Target, a portion of bacterial 3-deoxy-manno-octulosonate cytidylyltransferase: MKIIGLIPVRLSSKRLKHKALLKIKNLPMIVHTYRRAKMSRLLDDVIVCIESKKIEKELKKFNVKYIFTSKKHINGTERIAEAAKKIKADIFIDIQGDEPLIDPKNIDSLIKFHKKK

Starting minibinder, 92 residues: MRILKVSFFYDLPLPPSSDPYYIYDPGDGELIERDPFPLTPEQKEALKRAVRERIEALKRVLPDARVESVLVGQGDDGRALVSITLRIPDDD

Computed backbone of the complex, before any changes:
Amino acid sequence: MKIIGLIPVRLSSKRLKHKALLKIKNLPMIVHTYRRAKMSRLLDDVIVCIESKKIEKELKKFNVKYIFTSKKHINGTERIAEAAKKIKADIFIDIQGDEPLIDPKNIDSLIKFHKKK
Amino acid sequence: MRILKVSFFYDLPLPPSSDPYYIYDPGDGELIERDPFPLTPEQKEALKRAVRERIEALKRVLPDARVESVLVGQGDDGRALVSITLRIPDDD
Repeated sequence: MKIIGLIPVRLSSKRLKHKALLKIKNLPMIVHTYRRAKMSRLLDDVIVCIESKKIEKELKKFNVKYIFTSKKHINGTERIAEAAKKIKADIFIDIQGDEPLIDPKNIDSLIKFHKKK
Repeated sequence: MRILKVSFFYDLPLPPSSDPYYIYDPGDGELIERDPFPLTPEQKEALKRAVRERIEALKRVLPDARVESVLVGQGDDGRALVSITLRIPDDD
């Protein structure tokens, strides 16, 4: 059984353009989210779902695994649905892209909650 | 057949019970309450609306997916944790 975490990312928000690329301690925010998610003991892999080559350039610098998704998606939920269509796995776990400092213990708890049923 | 589990926190405090509560979807997107929620009618409707909106977003991209279940439980920070399980058909 293969369990993949999906992190949807978009460049713009009404308050802050390029929020995902803001640096915290010299790393883009999205890189922090990705690396924290990769610390999960229960995920087999983590893939960032992106729409922009600008984000791709940053992710390549930090060896973050990613997949392109349509710019037409209006929310992260639609972006994750497209990614799940393209990636070969048994279970996909939505990891909210707006929690860039997520605790990996919370990711494991989220996966355990999904597995209870 | 593949499984997509979509989760989100909903700003709705639940009592400290650890048992999940269910919103059952019998196919075409109509949400029915399988087990009683410890919520007011307004809270139940708001939660069902939020779940319906997420299902609609998922089905806009995955029109052949079927909602298998919706679970509501308590998250680590006291908010409701909602999990939507969809079955996604493989090629044909």

The site centres on a target strand, Ile91 to Asp94, with helices on either side. One flank carries Thr77, Glu78, Ala81 and Ala84, and the other Leu110, Phe113 and His114, followed by a lysine-rich tail. The binder lays its first strand alongside the target's, rests its helix on the Thr77 flank and covers Phe113 with its third and fourth strands. All structures and binding effects described here come from computation, not measurement.

The first round makes two substitutions in the binder, Lys5Phe and Val72Ala. Versus the starting design, the variant is predicted to be an equally good binder. In the first strand, Phe5 keeps the lysine's contacts with the target's Ile91 and His114, reaches Ile93 and Leu110, and extends the backbone pairing to Asp94. Position 72, which only grazed the target's Phe113, loses touch. The binder's Ser7 also gives up its hydrogen bond to the target's His114, so gains and losses may cancel. Neither substitution is kept.

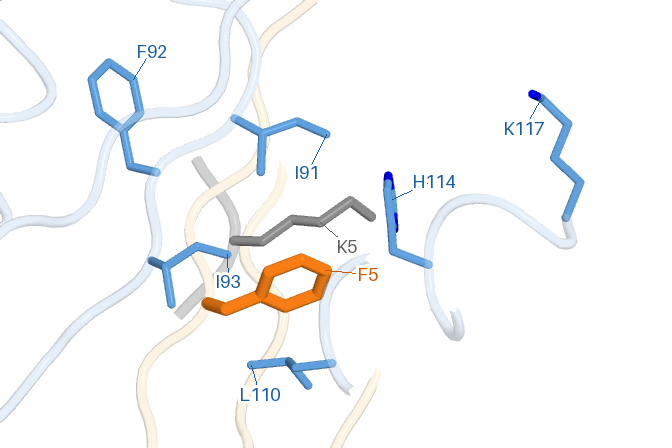
Lys5Phe near the target's Ile91, Ile93, Leu110 and His114, with the old side chain gray, the new one orange and target residues blue. Throughout, dashed lines are the polar contacts of just the one model drawn; the text goes by what most predictions agree on, which may be fewer bonds.

Next come Ile3Val and Leu71Ser. Together they leave predicted affinity about where it was, and both are dropped. Val3 loses the first strand's backbone hydrogen bond to the target's Asp90. Ser71, in the third strand, still lies against the target's Phe113 and Lys117, which suggests that leucine's bulk is dispensable there.

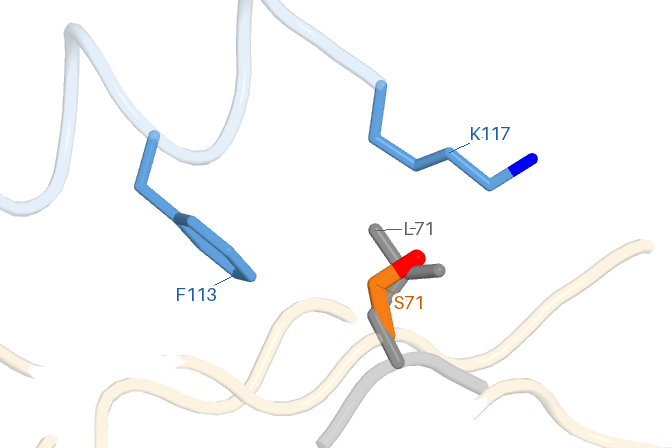
Leu71Ser beside the target's Phe113 and Lys117.

With Phe8Thr, the binder is modelled to bind about equally well. The phenylalanine has no lasting contact with the target, whereas threonine, a good strand former, touches the target's Asp94. That addition appears to be worth little, and the starting design stays.

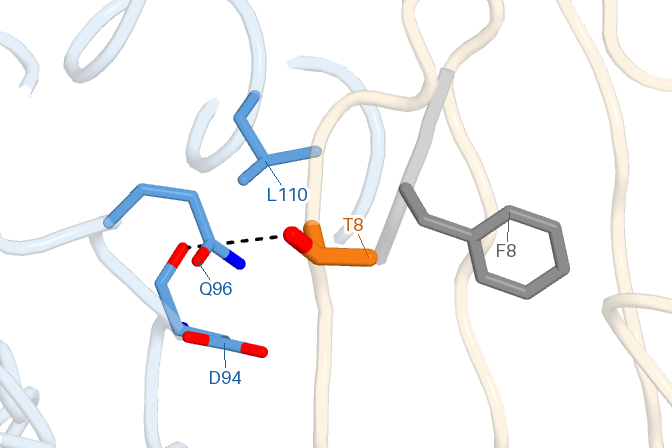
Phe8Thr with the target's Asp94, Gln96 and Leu110.

After Leu71Glu, computed affinity is essentially unchanged. Glutamate preserves leucine's packing on the target's Phe113 and Lys117 and adds a salt bridge to that lysine. Exposed ion pairs often barely repay the cost of shedding water, which may be the case here. The substitution is not retained.

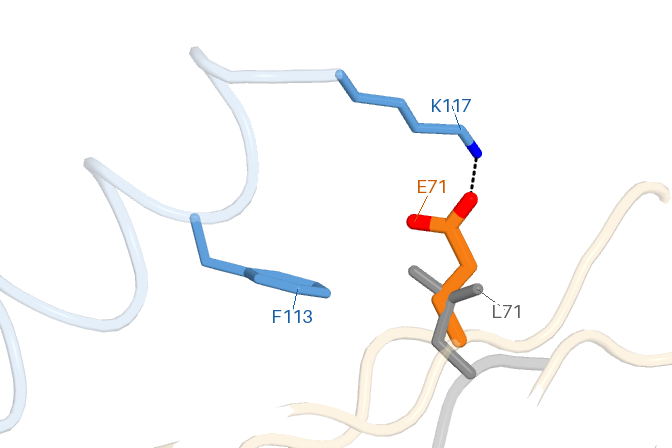
Leu71Glu next to the target's Phe113 and Lys117.

The Ser7Pro variant is predicted to be a stronger binder than the starting design. Serine touches the target's Leu110 and hydrogen-bonds to His114. Proline gives up that bond and sets its ring against Asp94, Leu101 and Leu110. The whole binder shifts: its Ile3 and Leu4 pick up the target's Ile91 and Ile80, while its helix loses the salt bridge from Arg60 to the target's Glu78. A compact, rigid, nonpolar ring plausibly suits the two leucines better than a hydroxyl does, though the new seating may contribute too. This becomes the best design so far.

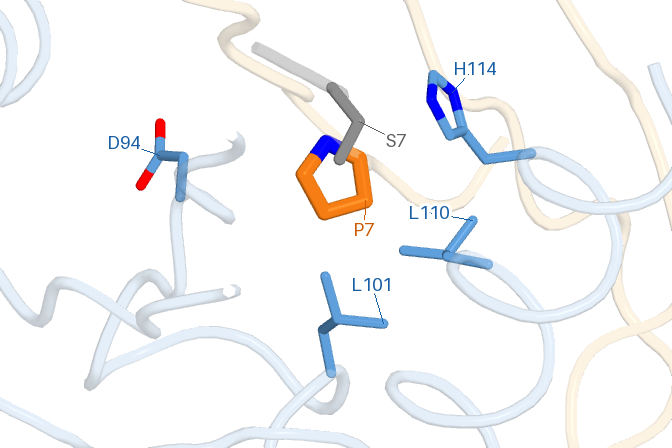
Ser7Pro among the target's Asp94, Leu101, Leu110 and His114.

The following round combines Lys5Tyr and Phe9Gln, which keep predicted affinity roughly level. In the Pro7 design, Lys5 already lies on the target's Ile91, Ile93 and His114, and tyrosine matches this packing without the lysine's hydrogen bond to His114. Gln9 abandons the phenylalanine's contact with the target's Pro100 and Leu101. The binder moves again and restores its Arg60 salt bridge, perhaps offsetting the losses. Neither substitution goes forward.

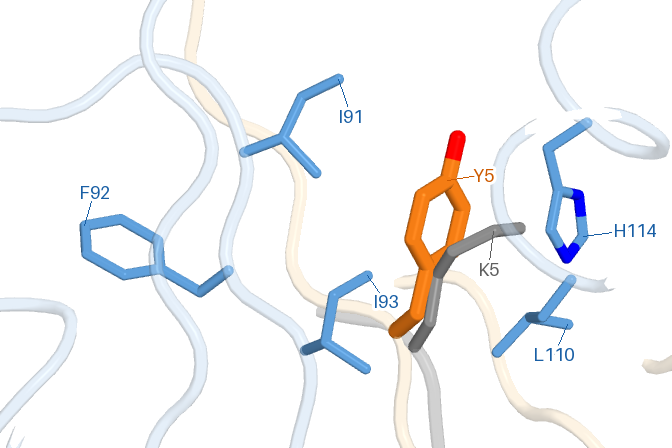
Lys5Tyr with the target's Ile91, Ile93 and His114.

Arg2Lys with Lys5Ile is expected to bind better than the best design so far, and both are carried forward. Lys2 retains arginine's hydrogen bond to the target's Ala84 backbone and adds the Ile87 backbone, placing a positive charge at the end of a helix, where free carbonyls welcome one. Ile5 keeps the strand pairing and the packing on the target's Ile91, Ile93 and His114, though not the hydrogen bond to the histidine. Its branched side chain favors a strand and avoids setting a charge against isoleucines. Either substitution, or both, could account for the gain.

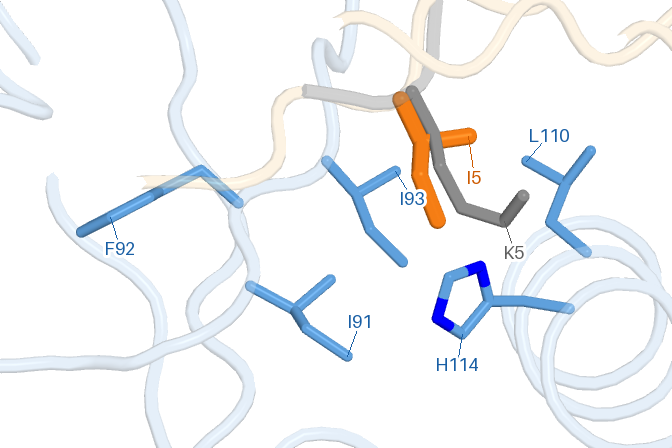
Lys5Ile against the target's Ile91, Ile93 and His114.

Computed affinity after Ser69Tyr is about the same. This third-strand position trades a hydrogen bond to the target's Lys117 for one to His114, and the binder's Glu68 and Leu71 also let go of Lys117. The exchange seems even, and serine stays.

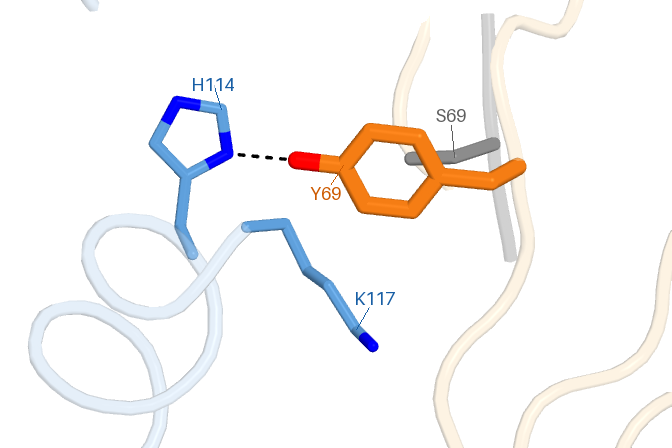
Ser69Tyr near the target's His114 and Lys117.

Versus the best design so far, the Ser69Ala variant is probably an equally good binder in the model. Alanine removes the hydrogen bond to the target's Lys117 and puts no contact in its place. Taken with the tyrosine result, this implies that the bond matters little. Alanine is not adopted.

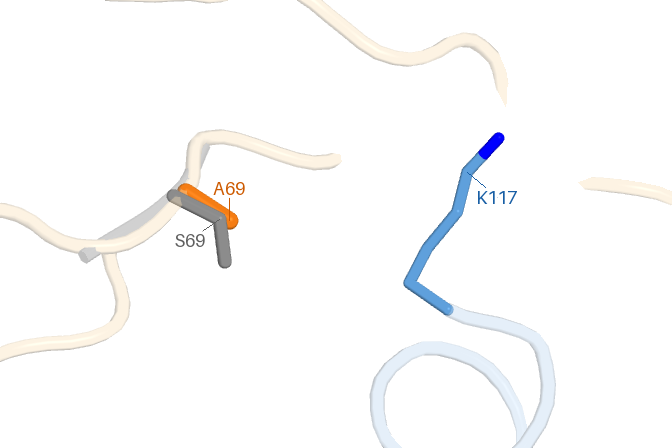
Ser69Ala beside the target's Lys117.

The next substitution, Arg79Glu, lowers predicted affinity and is discarded. In the current pose neither residue at this fourth-strand position holds a steady contact with the target, and the only loss is the packing of the binder's Asp76 on the target's Asp103. Contacts therefore explain little. Longer-range repulsion is a possibility, since the target's Glu99, which paired with Arg79 in the starting design, and Asp103 are both acidic.

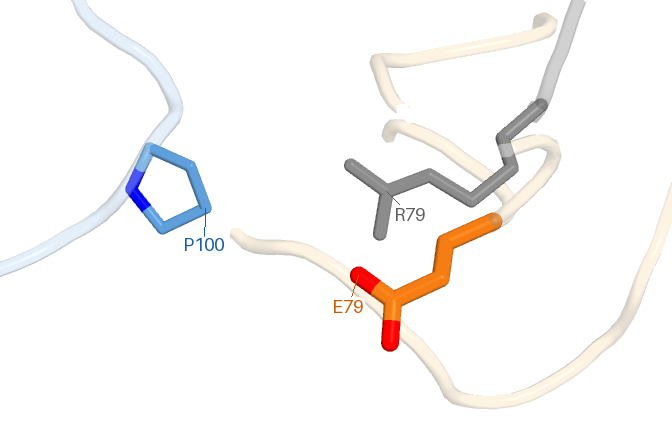
Arg79Glu with the target's Pro100.

Ile3Asp together with Leu71His is modelled to bind better than the best design so far. Asp3 keeps the backbone pairing with the target's Asp90 and Phe92, and exchanges packing on Ile91 for a hydrogen bond to His114. His71 stays on the target's Phe113, releases Lys117 and adds a hydrogen bond to the Phe113 backbone. The binder's Thr85 also settles against the target's His114. Well-aimed polar groups seem to suit this end of the target helix, although the two substitutions cannot be credited separately. Both are kept.

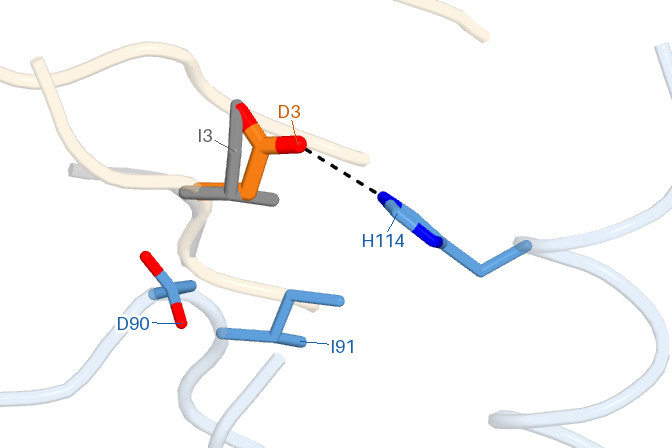
Ile3Asp with the target's Asp90, Ile91 and His114.

After Pro20Lys and His71Lys, predicted affinity is reduced. The binder's loop residue Pro20 rests on the target's Phe113 and Lys116, and lysine in its place makes no lasting contact. Lys71 still touches the target's Phe113 but moves its hydrogen bonding to the backbone of His114 and Lys116, and the binder's Asp3 loses its bond to His114. Lost contacts and added positive charge near a lysine-rich tail are both plausible causes. The pair is rejected.

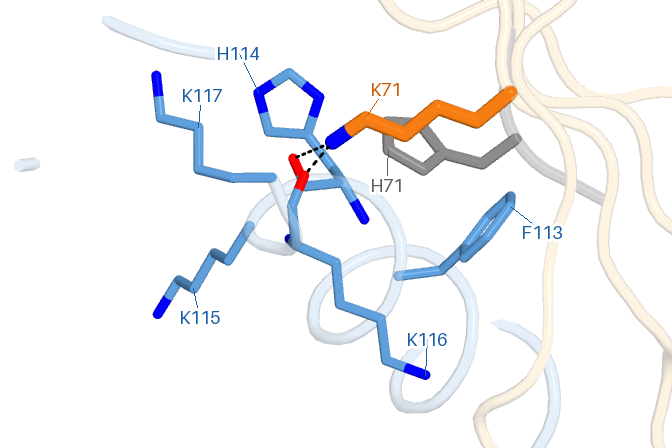
His71Lys beside the target's Phe113, His114 and Lys115 to Lys117.

The Thr85Leu variant is predicted to be a weaker binder than the best design so far. Both side chains pack from the fourth strand onto the target's His114. With leucine, however, the binder's Asp3 again loses its bond to that histidine, while its Ser83 gains one, and its Pro20 leaves the target's Lys116. The larger side chain may disturb the arrangement around the histidine. Threonine remains.

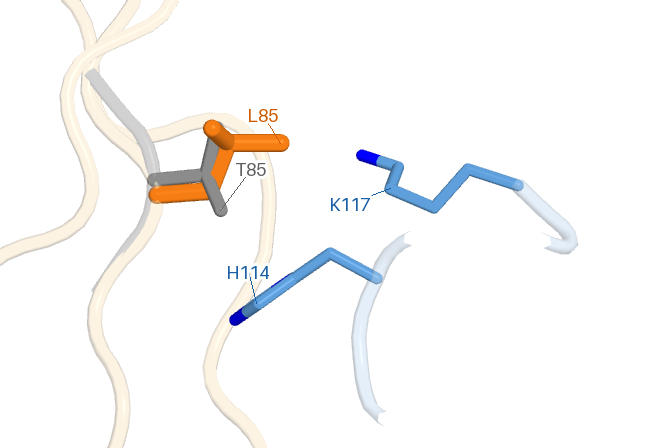
Thr85Leu near the target's His114 and Lys117.

Ser18Asp and Val61Ile together leave computed affinity much as it is. Ser18, in a loop, only brushes the target's Lys116, and aspartate forms no salt bridge there despite its opposite charge. In the binder's helix, Ile61 adds the target's Asn75 to valine's contacts with Thr77 and Glu78. Extra hydrocarbon on this polar patch seems to offer little, and neither is kept.

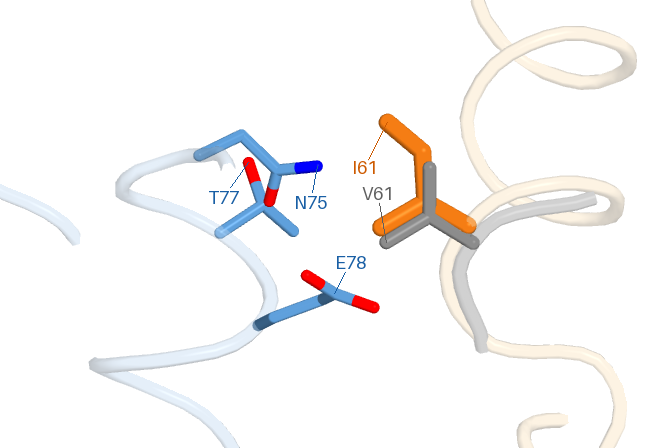
Val61Ile with the target's Asn75, Thr77 and Glu78.

With Asp76Glu, the design is expected to bind about as well as the best design so far. The loop aspartate hydrogen-bonds to the target's Asn106 but sits close to the like charge of Asp103. Glutamate reaches the target's Lys105, remains near Asp103 and keeps only the backbone bond to Asn106. The binder's Phe9 meanwhile moves from the target's Pro100 and Leu101 to Asn106. The substitution is set aside.

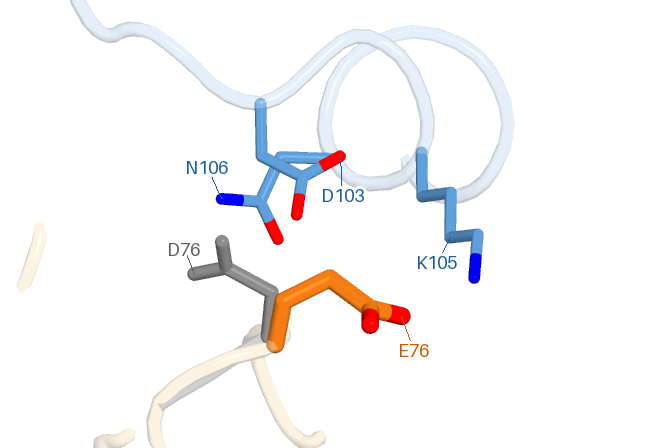
Asp76Glu among the target's Asp103, Lys105 and Asn106.

Predicted affinity after Asp76Thr is about unchanged. Threonine replaces the like-charge contact with a hydrogen bond to the target's Asp103, preserves the bonds to Asn106 and touches Lys105. The chemistry looks more comfortable, but the result suggests that the original repulsion is mild, perhaps screened by water. Aspartate stays.

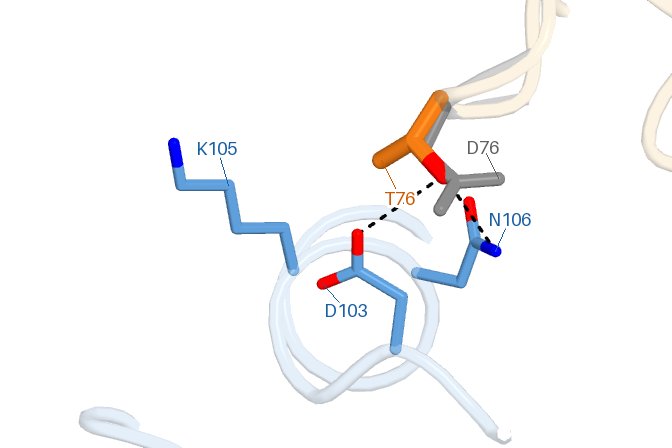
Asp76Thr among the target's Asp103, Lys105 and Asn106.

A variant with Ala57Glu and Val61Ile, both in the binder's helix, is predicted to be as good a binder as the best design so far. Position 57 has no steady partner before or after. Ile61 again reaches the target's Asn75, this time keeping Thr77 but losing Glu78. The contacts are merely redistributed, and neither substitution is retained.

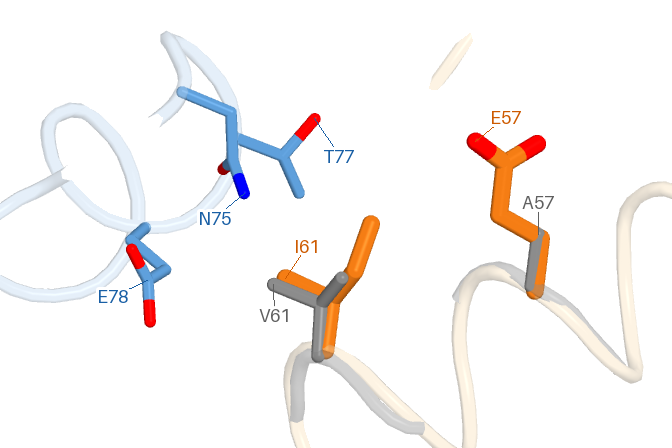
Val61Ile and Ala57Glu near the target's Asn75, Thr77 and Glu78.

The best design overall carries Arg2Lys, Ile3Asp, Lys5Ile, Ser7Pro and Leu71His. It is predicted to bind far better than the starting design, with a confidently modelled interface.

Final sequence: MKDLIVPFFYDLPLPPSSDPYYIYDPGDGELIERDPFPLTPEQKEALKRAVRERIEALKRVLPDARVESVHVGQGDDGRALVSITLRIPDDD

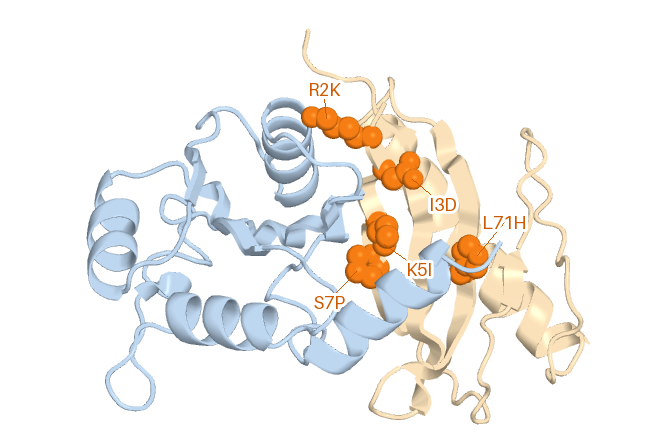
The final complex, with the target pale blue, the binder pale orange and the side chains that differ from the start as orange spheres.

The predictions favor a binder whose first strand pairs through positions 3 and 5 with the backbone of the target's Asp90, Phe92 and Asp94. That strand carries nonpolar side chains: Leu4 on the target's Ile80 and Phe92, Ile5 on Ile91 and Ile93, and Pro7 on Leu101 and Leu110. Proline has the clearest support, as the only gain from a lone substitution. The favored polar groups, each introduced as part of a pair, are a lysine at 2 for the backbone around the target's Ala84, an aspartate at 3 for His114 and a histidine at 71 for the backbone of Phe113. The binder's Pro20 and Leu81 help cover Phe113, and its small Thr85 lies against His114.

The predictions disfavor leucine at binder position 85, glutamate at 79, and lysines placed together at 20 and 71. They show little reward for pursuing the target's Lys117, enlarging binder position 61 or relieving the charge at 76.